Client: How does a nanobody cover an oily patch while accommodating the acidic and basic side chains around it? That is the problem at this site on a DUF222 domain-containing protein from Mycobacteriaceae.

Target: MELPQYPQPIEVASNDRSITVGVNAWGQPTGVQLTEDARRLAGAELAARIKALYEIAKTAALAVHNVEHHRETKTWMPSWPTANHVETLLRGLTF

Starting nanobody: EVQLVESGGGLVQPGGSLRLSCAASGRIFRLYSLAWYRQAPGKGRELVAGILPDDGTIYADSVKGRFTISRDNAKNTLYLQMNSLRPEDTAVYYCAALAGVQSPDEDEFNNNVDYWGQGTLVTVSS

Consultant: Initially, the binder's CDR1 loop lies against valines and alanines, CDR2 meets a histidine and an arginine, and CDR3 faces both kinds of charge. All structures and effects I describe are computed predictions, so real binding may differ. Residues are numbered sequentially along each chain, and every replacement is in the binder.

Client: I only have budget for variants that improve binding. Does Ala99His qualify?

Consultant: It doesn't; predicted binding goes down. Ala99 in CDR3 rests against the target's helical Ala83 and Glu87. With histidine, the nanobody cannot be placed reliably, perhaps because the ring needs too much room.

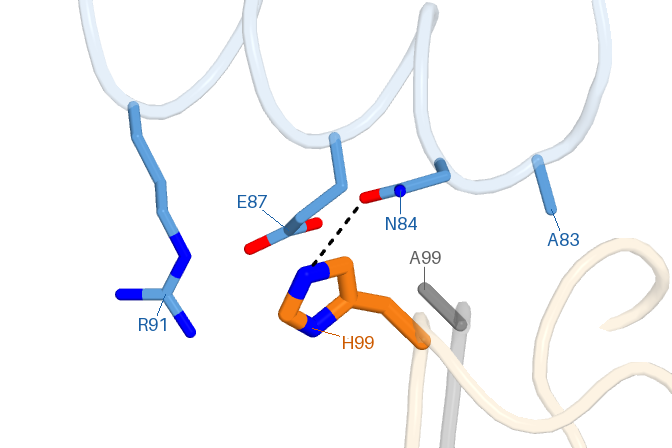
Ala99His is shown with the old side chain gray, the new one orange, and target Ala83, Asn84 and Glu87 blue. Only one of the repeated predictions is pictured each time, with dashes for its possible hydrogen bonds; the description keeps to bonds found in a majority of the models.

Client: Does Leu31Met reduce binding?

Consultant: Yes, it is predicted to. Leu31 in CDR1 fits against target Ala63, Val64 and Ala83. Methionine yields no dependable complex, so I can only infer that branched leucine fits better than a flexible chain.

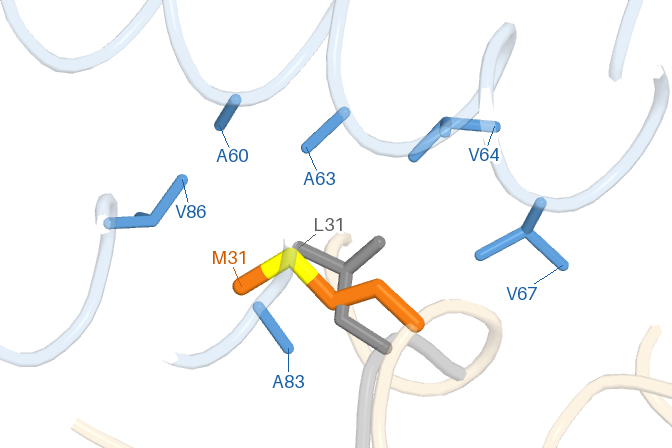
Leu31Met is shown beside target Ala63, Val64 and Ala83.

Client: Tighter or looser binding after Pro53Ala?

Consultant: Tighter, as modelled. This CDR2 position keeps its contact with target Val67 but loses a backbone hydrogen bond to target Arg71. That doesn't explain the gain, though removing proline may let the loop settle. This variant becomes the current lead, on which the following replacements build.

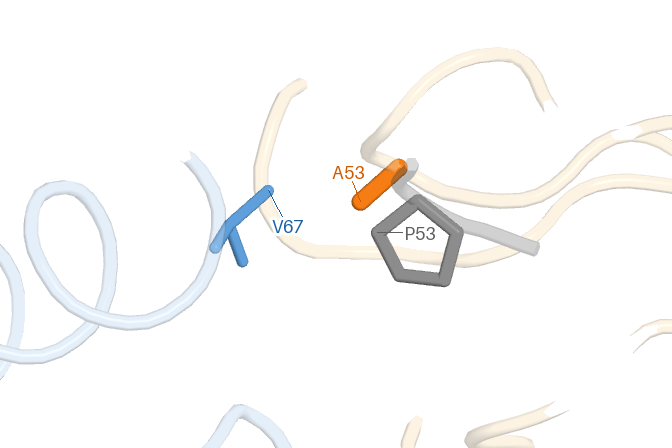
Pro53Ala is shown beside target Val67.

Client: Comment on whether Arg30Tyr with Asp114Trp favors or disfavors binding.

Consultant: The pair strongly disfavors predicted binding. In the current lead, CDR1's Arg30 touches target Val64 and hydrogen-bonds to the backbone of target Gln8, while CDR3's Asp114 forms a salt bridge with target Arg91. The variant has no trustworthy bound arrangement, and I cannot separate the two effects.

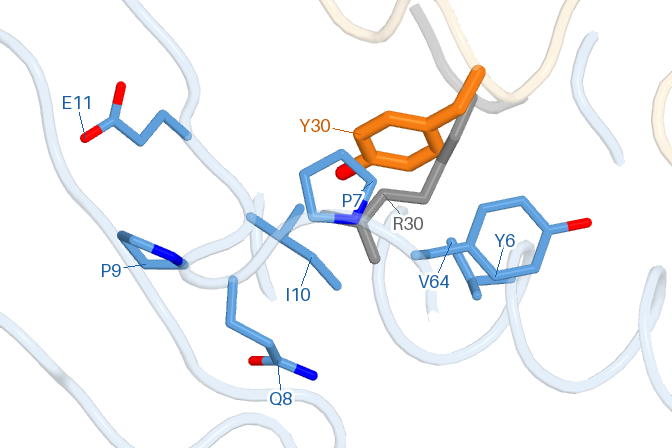
Arg30Tyr is shown near target Gln8 and Val64.

Client: Does Ala53Arg do anything to binding at all?

Consultant: Yes, it is expected to weaken it greatly. Ala53 sits against target Val67, whereas arginine leaves the binding geometry uncertain. A long, charged side chain probably suits that nonpolar contact poorly.

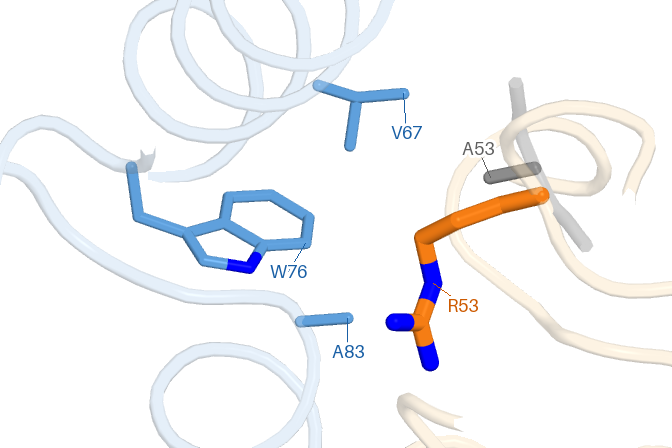
Ala53Arg is shown with target Val67, Trp76 and Ala83.

Client: Does Ile28Leu earn a place in my budget?

Consultant: It doesn't; predicted binding is about flat. Both isomers touch target Ala60 from CDR1, apparently offering similar hydrophobic surface. The current lead keeps isoleucine.

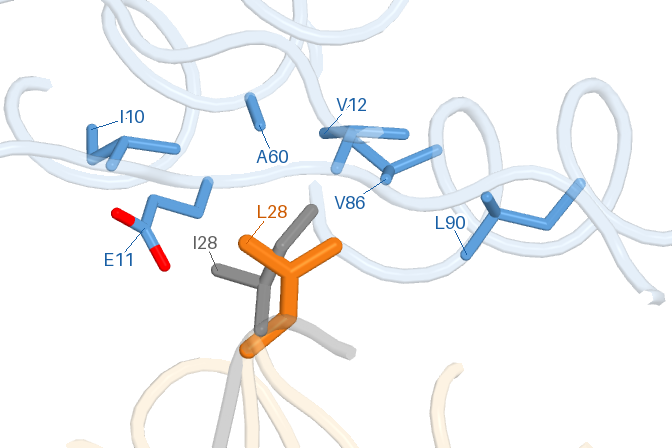
Ile28Leu is shown near target Val12 and Ala60.

Client: Does Ala53Ile with Ala99Asn reduce binding?

Consultant: Yes, sharply, in the prediction. Ala53 meets target Val67, and Ala99 lies close enough to target Asn84 for their backbones to hydrogen-bond. No convincing complex emerges with both enlarged. Crowding is plausible, but either replacement could be responsible.

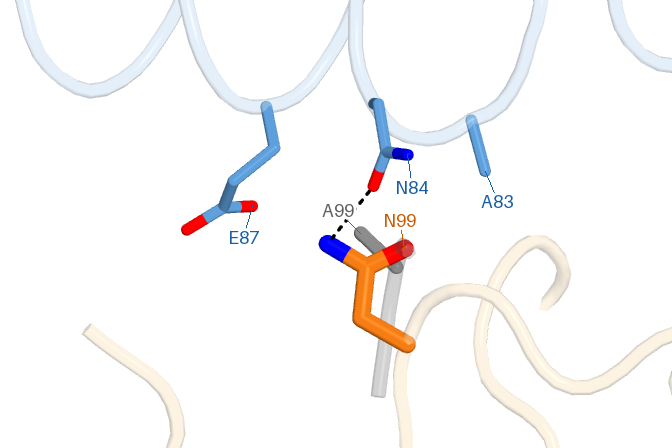
Ala99Asn is shown beside target Ala83, Asn84 and Glu87.

Client: Tighter or looser after Ile28Leu together with Asp114Asn?

Consultant: Tighter, by prediction, and both enter the current lead. Leu28 still touches target Ala60. Asp114 pairs with target Arg91 but also sits near the target's negative Glu87; neutral Asn114 only grazes them. Since Ile28Leu alone is neutral, the gain probably comes from Asp114Asn, with relief from repulsion outweighing the lost salt bridge.

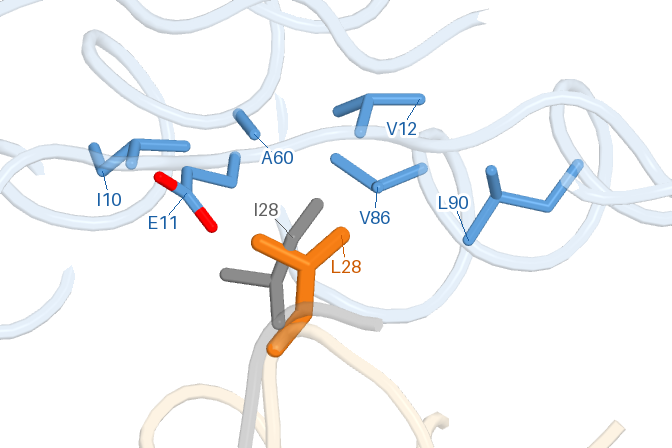
Ile28Leu is shown among target Val12, Ala60 and Leu90.

Client: Does Arg30Phe favor or disfavor binding?

Consultant: It favors modelled binding. Arg30 leans on target Val64, while phenylalanine also reaches the target's Tyr6, Pro7 and Ile10. The ring seems to cover a hydrophobic patch where loop, strand and helix meet. Phe30 joins the current lead.

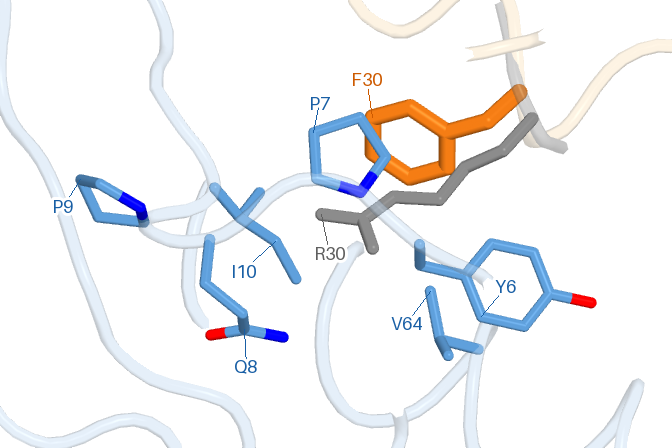
Arg30Phe is shown with target Tyr6, Pro7, Ile10 and Val64.

Client: Does Asp55Gln with Gln102Phe do anything to binding?

Consultant: Yes, it weakens predicted binding considerably. In CDR2, position 55 trades its salt bridge with target Arg71 for a hydrogen bond to target Gln5, and binder Asp54 loses its backbone hydrogen bond to that arginine. In CDR3, Phe102 keeps glutamine's contacts with target Trp76 and adds target Thr82. The losses around the arginine may explain the decline, but neither replacement is isolated.

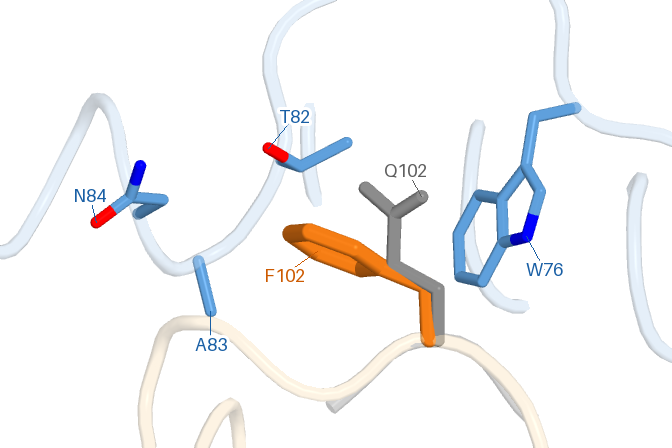
Gln102Phe is shown beside target Trp76 and Thr82.

Client: Does Arg27Leu qualify for my budget?

Consultant: No; computed binding goes down. Arg27 in CDR1 lies along target Ala13 and Leu90, hydrogen-bonding to that alanine's backbone and to target Asn15. Leucine's side chain cannot form those bonds and finds no lasting contact. Binder Leu28 also loses target Val12 and Ala60, suggesting that arginine steadies the loop.

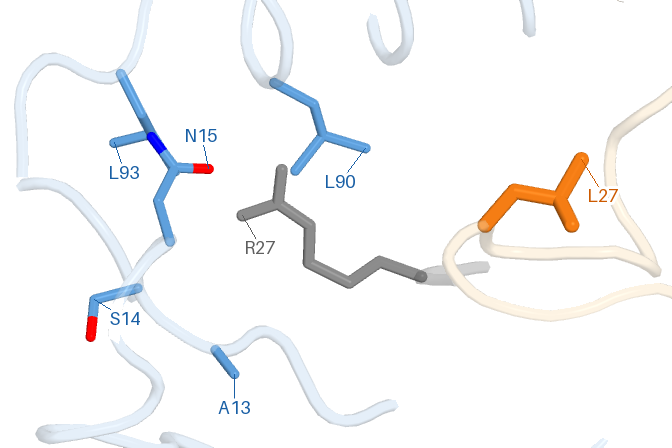
Arg27Leu is shown near target Ala13, Asn15 and Leu90.

Client: Does Leu28Phe reduce binding?

Consultant: Yes, a large reduction is predicted. Phenylalanine retains leucine's contacts with target Val12 and Ala60 and adds the target's Ile10, Ile56, Val86 and Leu90. Those contacts don't explain the drop; the ring may simply be too bulky to sit comfortably.

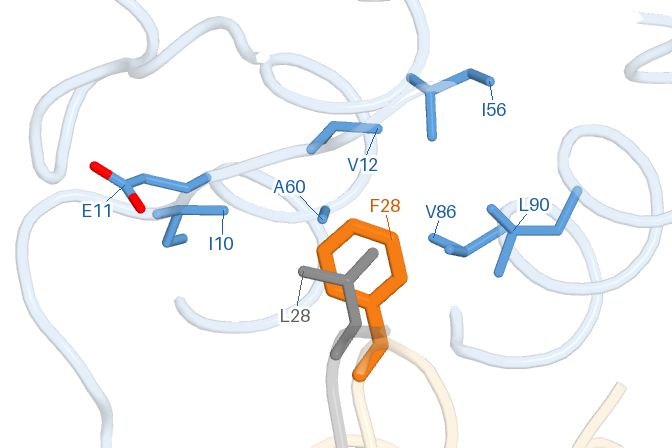
Leu28Phe is shown among target Val12, Ile56, Ala60 and Val86.

Client: Tighter or looser after Tyr32His?

Consultant: Looser, as modelled. Either residue hydrogen-bonds from CDR1 to target Glu87, but only tyrosine also rests against it. The larger ring seems to contribute something beyond the bond.

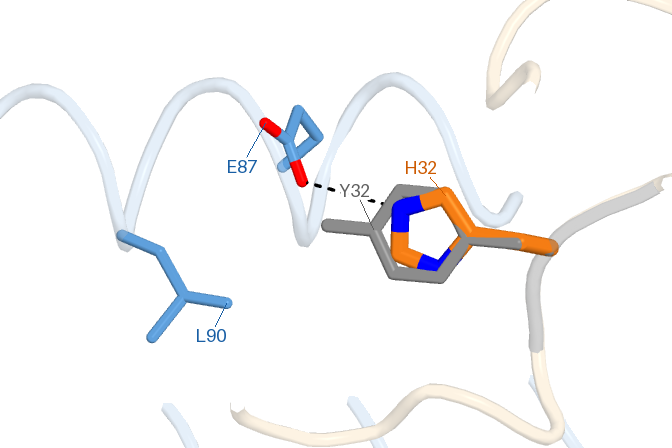
Tyr32His is shown beside target Glu87 and Leu90.

Client: Comment on whether Ala99Leu with Tyr115Asn favors binding.

Consultant: It heavily disfavors predicted binding. Leu99 still touches target Ala83 and Glu87 but loses the backbone bond to target Asn84. In CDR3, Tyr115 lies against and hydrogen-bonds to target Glu87, whereas Asn115 has no stable partner. Binder Leu31 also loses target Ala60, and binder Tyr32 stops pressing against the glutamate. This pair alone cannot apportion the damage.

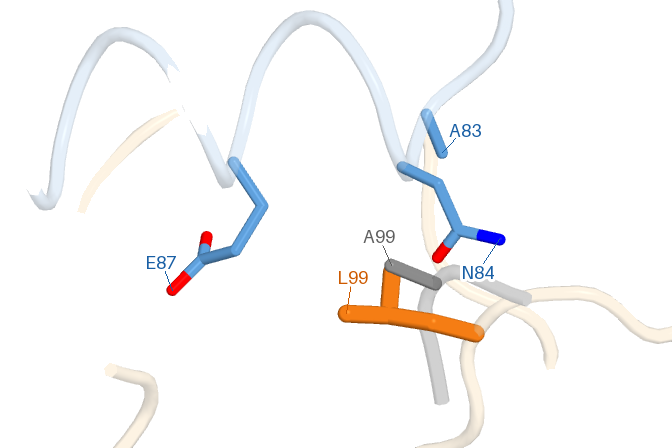
Ala99Leu is shown with target Ala83, Asn84 and Glu87.

Client: Does Ala99Leu do anything by itself?

Consultant: Yes, it greatly weakens expected binding. The backbone bond to target Asn84 disappears again, binder Leu31 leaves target Ala60, and binder Tyr32 and Tyr115 both lose their snug fit against target Glu87. Leucine alone suffices for a large loss, probably by wedging the surfaces apart.

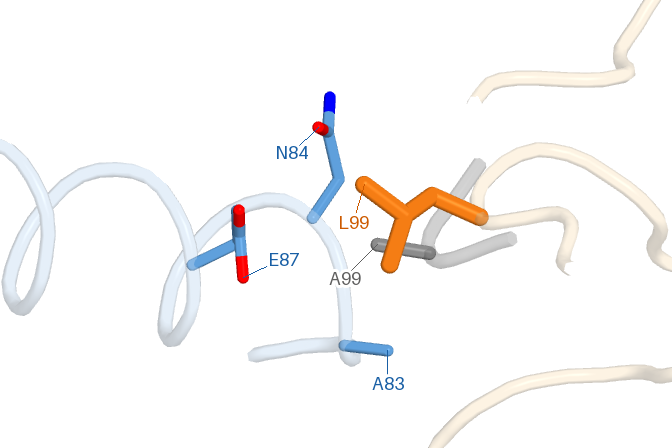
Ala99Leu is shown next to target Ala83, Asn84 and Glu87.

Client: Is Phe30Val with Gln102Glu worth my budget?

Consultant: No; predicted binding falls steeply. Val30 only brushes target Val64, abandoning the target's Tyr6, Pro7 and Ile10. Glu102 stays against target Trp76 without the backbone hydrogen bond. Binder Ala53 gains a backbone bond to target Arg71, apparently too little to compensate. Either replacement, or both, could cause the fall.

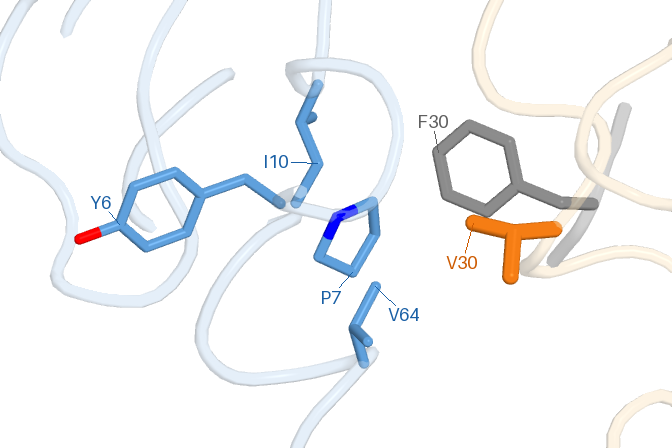
Phe30Val is shown with target Tyr6, Pro7, Ile10 and Val64.

Client: Which variant ranks highest overall?

Consultant: The one carrying Ile28Leu, Arg30Phe, Pro53Ala and Asp114Asn. Its predicted binding is far better than the starting nanobody's, and its interface is modelled with confidence.

Its sequence: EVQLVESGGGLVQPGGSLRLSCAASGRLFFLYSLAWYRQAPGKGRELVAGILADDGTIYADSVKGRFTISRDNAKNTLYLQMNSLRPEDTAVYYCAALAGVQSPDEDEFNNNVNYWGQGTLVTVSS

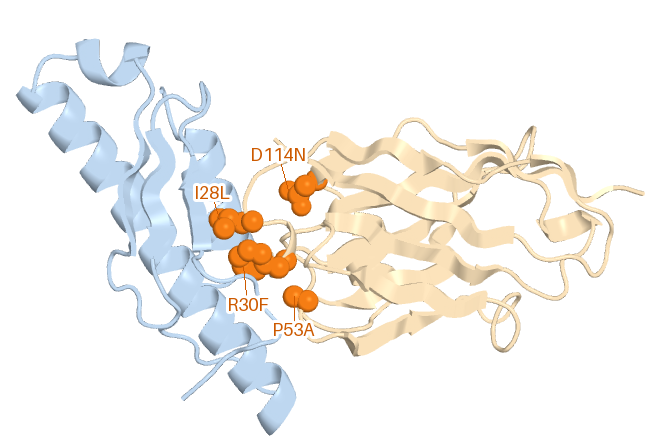
The whole final complex shows the target in pale blue and the binder in pale orange, with side chains that differ from the start as orange spheres.

Client: What does this target want from a binder?

Consultant: The predictions favor hydrophobic side chains of the appropriate size in CDR1: phenylalanine at 30, leucine at 31, and leucine or isoleucine at 28. They favor alanine at binder positions 53 and 99, where the loops approach the target's helices.

Around that core, the preferred design has Arg27 bonding to target Ala13 and Asn15, and Tyr32 engaging target Glu87. It also keeps Tyr115 on that glutamate, Asp54 and Asp55 at target Arg71, and Gln102 at target Trp76, although their individual contributions remain unresolved. Neutral asparagine at binder position 114 appears preferable to an acid near target Glu87.

The predictions argue against extra bulk at binder position 99, arginine at 53, phenylalanine at 28, and giving up the hydrogen bonds at 27. Added hydrophobic contact seems to help only where there is room for it.